# Minibinder mutations against a winged helix-turn-helix regulator

The target is a winged helix-turn-helix transcriptional regulator from Actinomycetes.

Target sequence: MASEVRPDQQHLSTSTAPTSAQLHSAAETFAMLATPTRLHLVWLLAQQDRDVGSLAESVGVPVATVSQHLAKLRFTGLVTSHRDGRRQIYSVDDPHVVTLVDQIFRHISPDGTLSPDGSLTAADALARAQATIPAR

Starting binder: SLMGYVKSLDLSDSNKSVIINIFIDVKDANAKDPKGDQEKVVSDIYKKHKDDLDKKSRDDIYKLLMMVAREVAKKPTVAEKNRVMGQVWDAM

In silico complex, binder last:
């Protein structure tokens, strides 16, 4: 019943089935990240705090568009902000969000192909299993 | 209905931005006090932001926000309260 995770392996930390509330909240979080622009913004903010102008330059869309995405991300709690003089500075403070974003991109090659190597870790195997996606 | 009413409004981008900031403040207030009186919470936050709204739209937006407060009050959890506001946001 209780499990002990070995240092070089990872498993899901709970054996209890998720509640309906957990499923809905998780689905809303993933839906927020399923927009390439919003995912890019979260990745940039996981690297360092930035203002809206810097983010808009990096993602290549108008400031108004970035502001709307940042408002959604702030409302869901994925992004926070604070004022630094004249600028609003945005951050990703939750280390679980940083880890999630890091893991997503570790196992996708530059051409968008998921890693085929299933011999590495449980996290790598899980990423491969979740990446069985119909062609789009 | 709430969703029908919000879809009937012709909201400017500026007014939408103000409503969004109201929703963020309501979310933060409910995180601190989940059992707070939602009509009072929303009304107090509206008063802080109303001068940023177009004068001609204030009554319609206040009506929308009171409808949101009543629907939010029916929800037992903060997550469900936030979902109501998210749905209104998506409909705007």

All structures and outcomes here are computed predictions, plausible but unverified by measurement.

## G86→F

Any binding benefit from G86→F in the starting binder?

Result: None. It's a predicted liability. G86, on binder helix 5, only grazes target F75, and with F86 the binder has no reliable placement. This interface may be unable to accommodate a large ring as it stands. The starting binder remains the current lead.

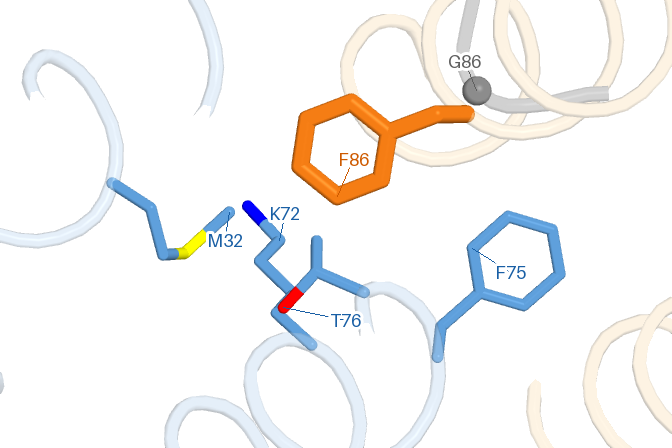
G86→F near target M32, K72, F75 and T76, with the old side chain gray, the new one orange and target residues blue. The close-ups each come from a single predicted structure, whose polar contacts are dashed; the discussion ignores those that don't recur across predictions.

## K27→I

Is K27→I a help, a hindrance, or neither for binding?

Result: A predicted hindrance. K27, on binder helix 2, rests against target F75, while the variant finds no convincing fit. Branched isoleucine may lack the reach and flexibility that let lysine lie along the ring.

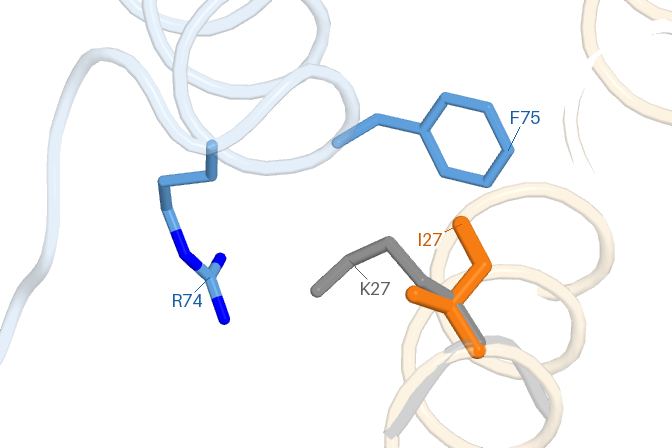
K27→I near target R74 and F75, with the variant laid onto the earlier design's pose.

## D90→L

Is D90→L likely to strengthen binding?

Result: No, it is predicted to weaken it. D90, on binder helix 5, forms a salt bridge with target K72. Leucine cannot pair with that charge, which may explain why the variant's placement is uncertain.

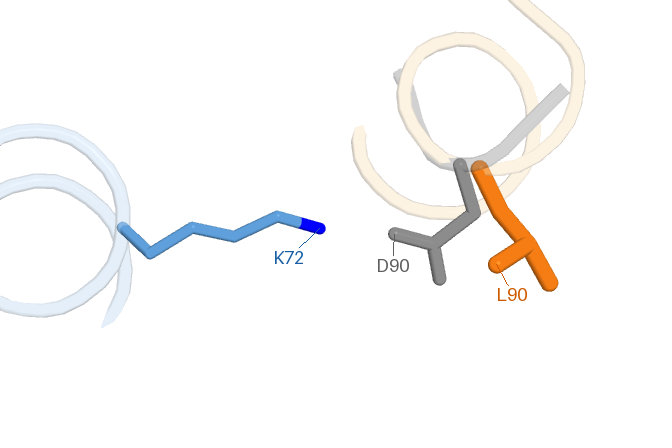
D90→L near target K72, with the variant laid onto the earlier design's pose.

## V26→L

Any binding benefit from V26→L?

Result: No predicted benefit, and no harm. Neither side chain makes lasting contact with the target from this spot on binder helix 2. V26 stays.

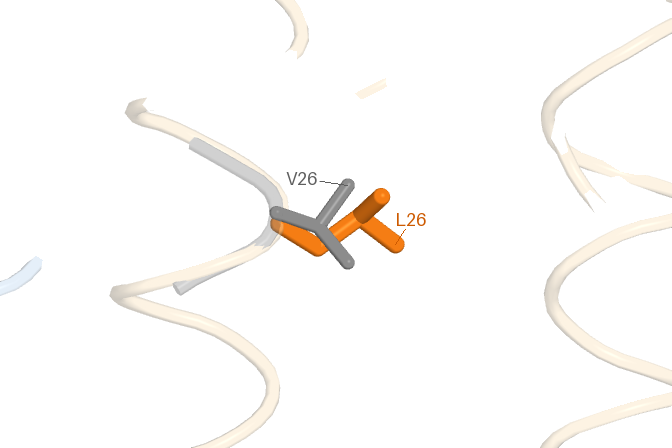
V26→L, with no target residue close enough to draw.

## M92→L

What is the verdict on M92→L: help, hindrance, or neither?

Result: A large predicted help, and this variant becomes the current lead. M92, in the binder's terminal loop, has no stable contact, and L92 only brushes target Q68. Elsewhere, binder I20 gains contact with target F75, binder N21 hydrogen-bonds to target R74, and binder W89 trades packing against target F75 for Q68. The benefit therefore seems indirect, perhaps through how the helices sit.

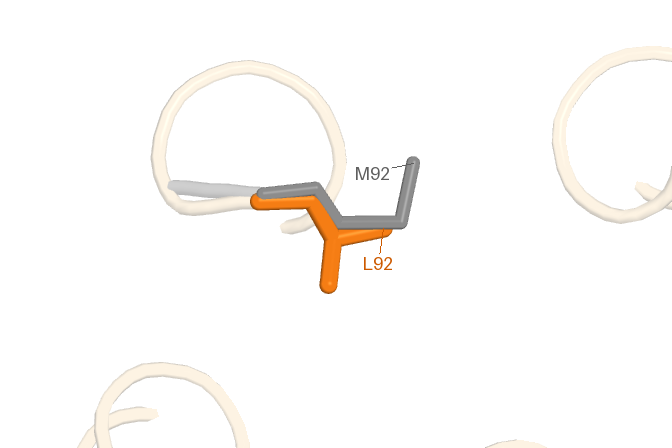
M92→L, with the old binder laid onto the new pose and no target residue close enough to draw.

## W89→V

Is W89→V likely to strengthen binding?

Result: No, it is predicted to be neutral. W89, on binder helix 5, lies against target Q68, A71 and K72 and hydrogen-bonds to the Q68 backbone. The smaller V89 meets target K72 and F75, and the binder shifts. Binder D13 gains a hydrogen bond to target T65, and binder K16 and I20 reach target Q68 and K72, respectively. Binder I20, K27 and N82 lose their packing against target F75. Gains and losses apparently cancel, and the current lead keeps W89.

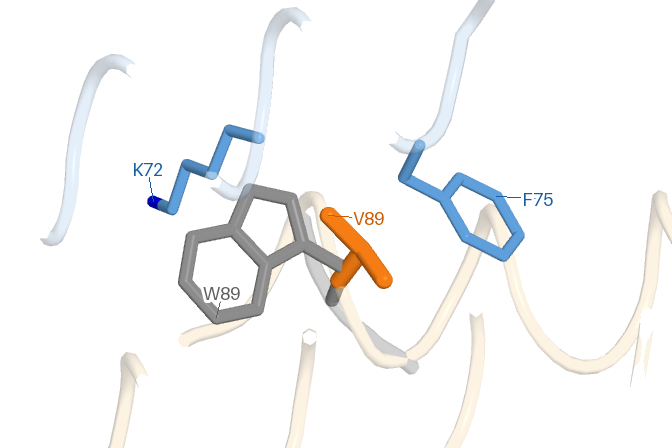
W89→V near target K72 and F75, with the old binder laid onto the new pose.

## S17→A + W89→V

Any binding benefit from S17→A + W89→V?

Result: Yes, a predicted benefit, and both mutations enter the current lead. On binder helix 2, S17 has no consistent partner, whereas A17 nestles against target S67 and Q68. The binder again shifts, with V89 on target K72 and F75, while binder D13 settles against target A64 and T65, hydrogen-bonding to the latter. Since W89→V alone is neutral, alanine appears to supply the gain in this setting, perhaps through its compact shape and preference for helices.

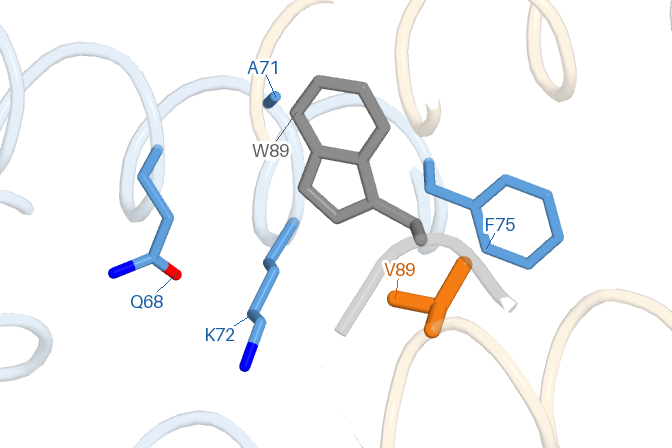
W89→V near target Q68, A71, K72 and F75.

## D13→H + N82→H

Does D13→H + N82→H help binding, hinder it, or neither?

Result: Neither, really, by prediction. On binder helix 2, H13 keeps D13's contact with target A64 and T65 but hydrogen-bonds to Q68 instead of T65. On helix 5, H82 skims target F75 just as N82 does. The backbone of binder L92 also gains a hydrogen bond to target Q68, without evident advantage. Neither mutation is kept.

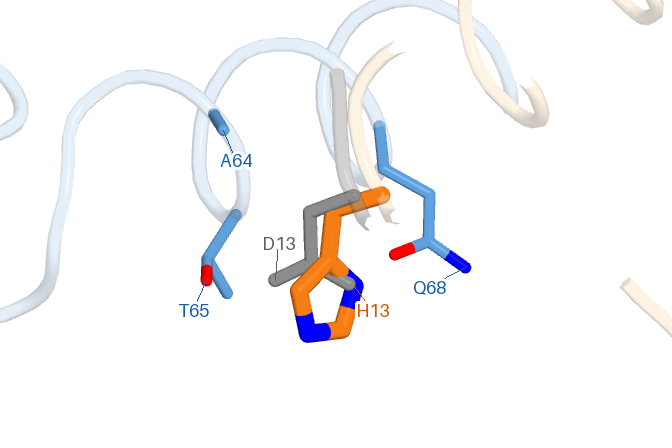
D13→H near target A64, T65 and Q68.

## D13→I + I20→M

Is D13→I + I20→M likely to strengthen binding?

Result: No, it is predicted to weaken it greatly. In the current lead, binder D13 hydrogen-bonds to target T65, and binder I20, also on helix 2, presses against target A71 and K72. The variant has no dependable bound arrangement. Losing the polar bond, introducing a more flexible methionine, or both could be responsible.

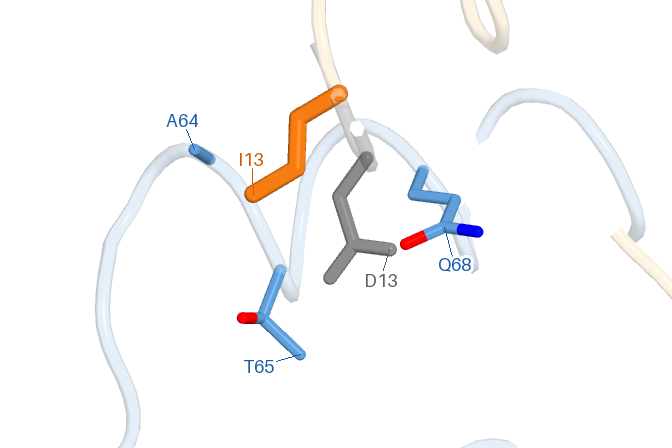
D13→I near target A64, T65 and Q68.

## A17→I + L92→P

Any binding benefit from A17→I + L92→P?

Result: None. It's a severe predicted liability. Binder I17 keeps alanine's contact with target S67 but loses Q68, and binder P92 loses leucine's faint contact with target K72. Binder D13 also parts from target T65. Extra bulk at 17 may push helix 2 away, and proline may distort the binder's end, but their effects cannot be separated.

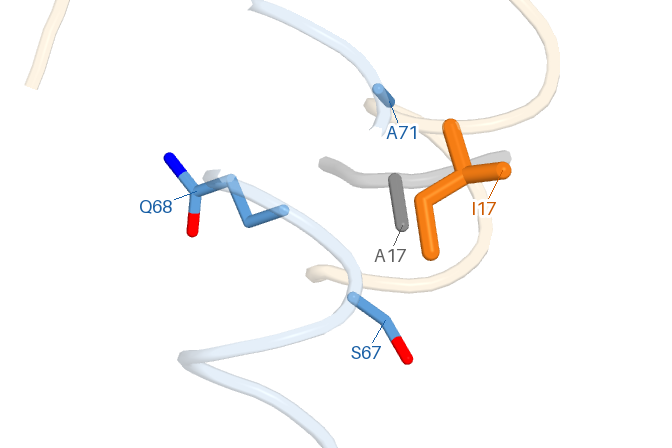
A17→I near target S67, Q68 and A71.

## G86→F

In the current lead, is G86→F a help, a hindrance, or neither?

Result: A predicted help, and this variant becomes the current lead. Where binder G86 only grazes target F75, F86 fits against target E28, M32, F75 and T76. Binder K27 regains target F75, binder R83 meets target H24, and the backbone of binder V89 hydrogen-bonds to target K72.

The same mutation hurts the starting binder. With L92, A17 and V89 present, the shifted binder or the smaller neighbor at 89 may leave room for the ring.

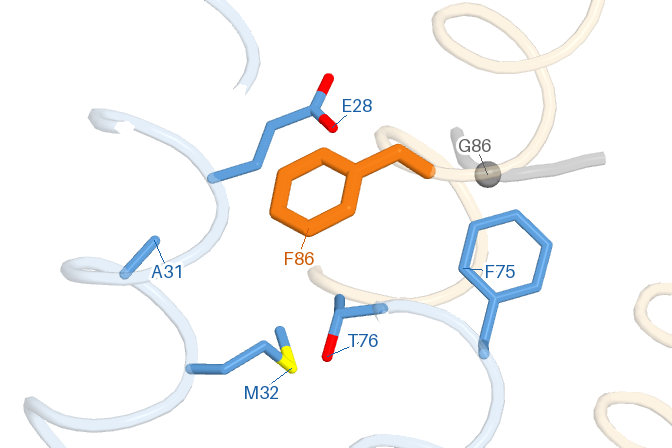
G86→F near target E28, A31, M32, F75 and T76.

## K50→E

Is K50→E likely to strengthen binding?

Result: No, it is expected to be neutral. On binder helix 3, neither residue engages the target consistently, so reversing the charge probably matters little. K50 stays.

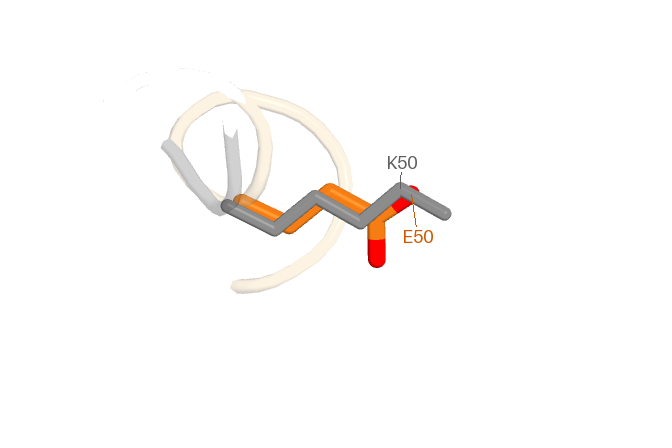
K50→E, with no target residue close enough to draw.

## N21→L + R83→E

Any binding benefit from N21→L + R83→E?

Result: None. The pair is a predicted liability. On binder helix 2, L21 replaces a hydrogen bond to target R74 with a glancing contact. On helix 5, E83 keeps arginine's contact with target H24 but brings negative charge near target E28. Either the lost bond or repulsion could account for the decline.

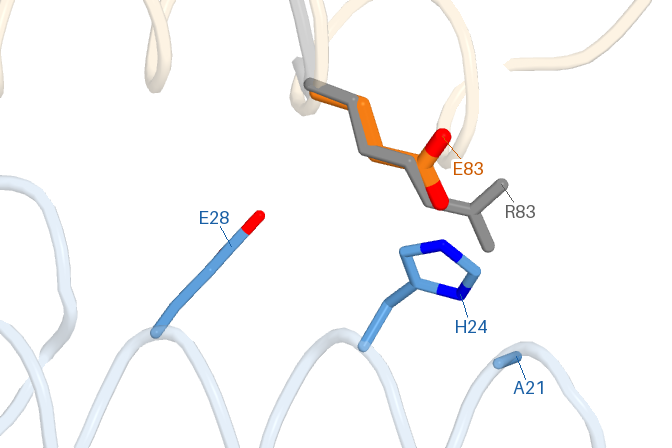
R83→E near target A21, H24 and E28.

## V89→W

What is the verdict on V89→W: help, hindrance, or neither?

Result: A large predicted hindrance. Binder V89 sits against target K72 and F75, its backbone hydrogen-bonded to K72, while W89 leaves the complex without a credible arrangement. The two residues perform alike before A17 and F86 are present, so tryptophan may now compete for space with F86, a helical turn away.

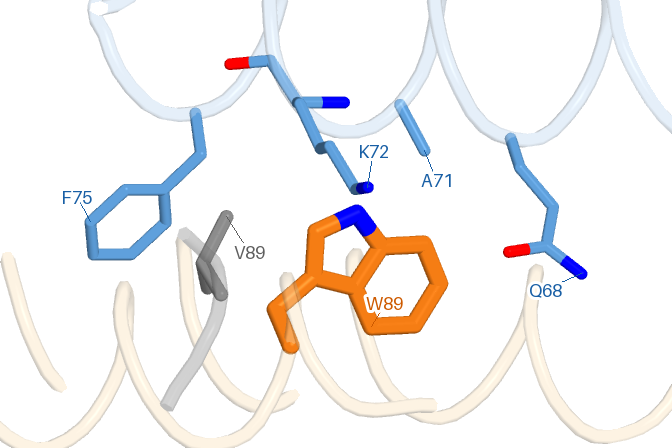
V89→W near target Q68, A71, K72 and F75.

## V89→R

Is V89→R likely to strengthen binding?

Result: No, it is predicted to weaken it sharply. Valine's fit against target K72 and F75 gives way to an uncertain placement. Long, positive arginine may crowd this space and repel target K72.

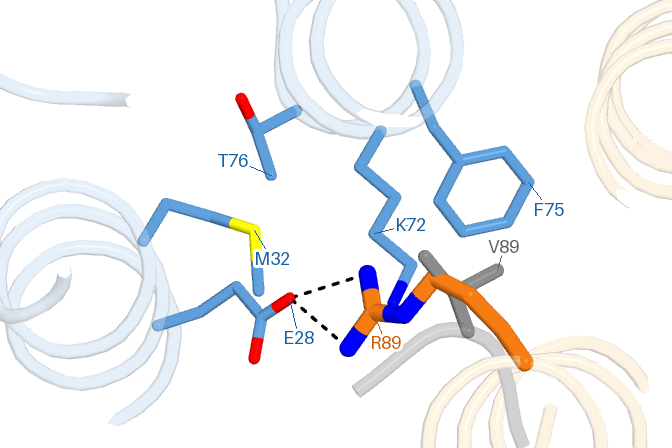
V89→R near target E28, M32, K72, F75 and T76.

## A17→K

Any binding benefit from A17→K?

Result: None. It's a liability in the prediction. Binder A17 contacts target S67 and Q68, but K17 retains only S67. As with isoleucine here, a larger side chain seems ill suited to such a close approach.

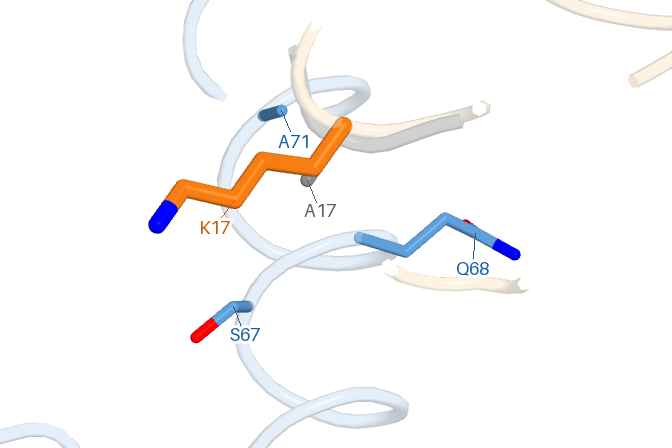
A17→K near target S67, Q68 and A71.

## R83→K

Does R83→K help binding, hinder it, or neither?

Result: Neither, as modelled. Binder R83 leans on target H24, while K83 lightly touches target H24 and E28. Lysine preserves the positive charge, and the looser contact seems to cost little. R83 stays.

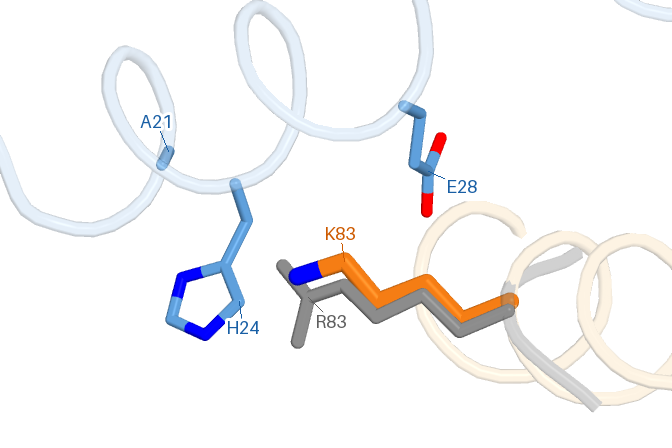
R83→K near target A21, H24 and E28.

## I20→V + R83→F

Is I20→V + R83→F likely to strengthen binding?

Result: No, weaker binding is predicted. Binder V20 retains isoleucine's contacts with target A71 and K72, and binder F83 keeps target H24 while adding E28. These contacts do not explain the decline, and neither mutation is tested alone.

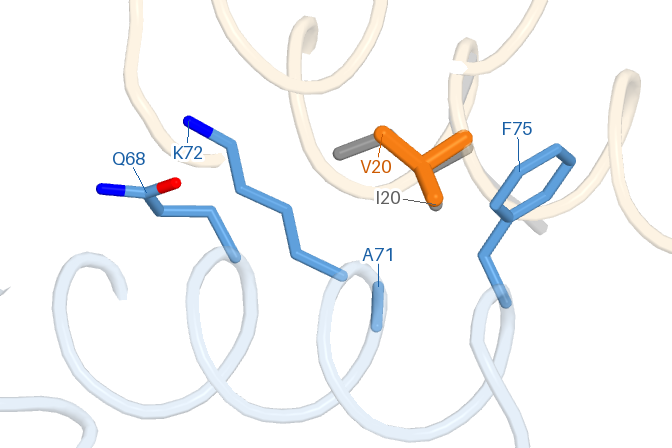
I20→V near target Q68, A71, K72 and F75.

## S14→D + D28→E

Any binding benefit from S14→D + D28→E?

Result: No benefit and no harm are predicted. On binder helix 2, position 14 only brushes target A64 before and after, and position 28 has no lasting target contact in either form. Neither mutation is kept.

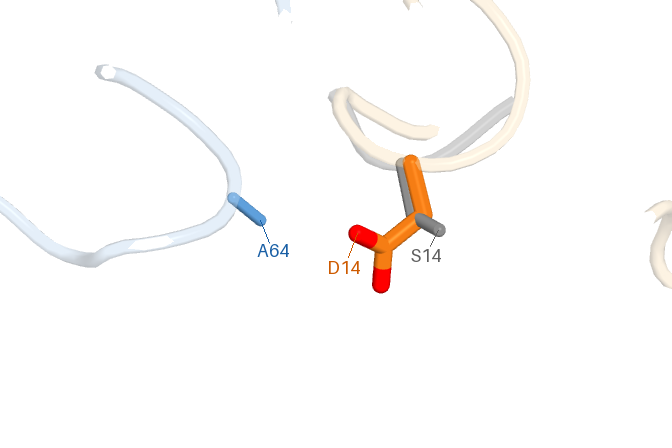
S14→D near target A64.

## S17→A + G86→F + W89→V + M92→L

The best design overall carries these mutations and is predicted to bind far better than the starting binder.

Final sequence: SLMGYVKSLDLSDSNKAVIINIFIDVKDANAKDPKGDQEKVVSDIYKKHKDDLDKKSRDDIYKLLMMVAREVAKKPTVAEKNRVMFQVVDAL

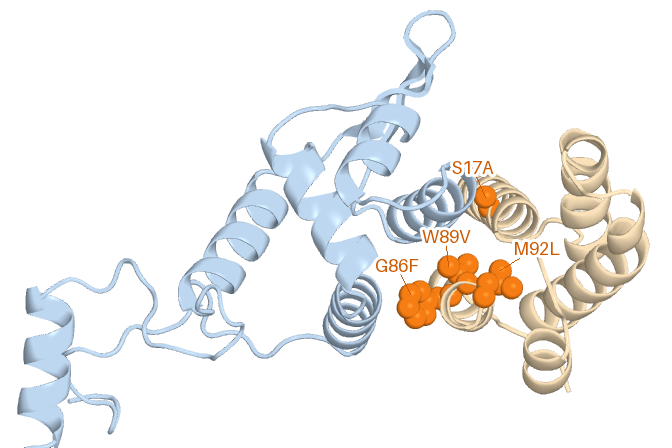
The whole final complex, with the target pale blue, the binder pale orange and side chains that differ from the start as orange spheres.

## What this target wants from a binder

The predictions favor an interface carried by binder helices 2 and 5, with F23, I24, K27, M85, F86 and V89 gathered around target F75. This patch suits nonpolar side chains plus lysine at 27, which also hydrogen-bonds to the target F75 backbone. Phenylalanine at binder 86 is favored alongside compact V89, A17 and L92, the last apparently helping indirectly.

Along binder helix 2, the predictions favor a hydrogen-bonding side chain at 13, either D or H, and a small alanine at 17 against target S67 and Q68. Binder I20 against target A71 and K72, binder N21 bonded to target R74, and R or K at binder 83 look worth keeping, although the evidence against replacing them comes from paired mutations.

The predictions argue against bulk at binder 17 and, strongly, against W or R at 89 beside F86. Isoleucine at 27 and leucine at 90 are also disfavored, though tested only in the starting binder, and G86→F shows how much a mutation's effect can depend on the rest of the design.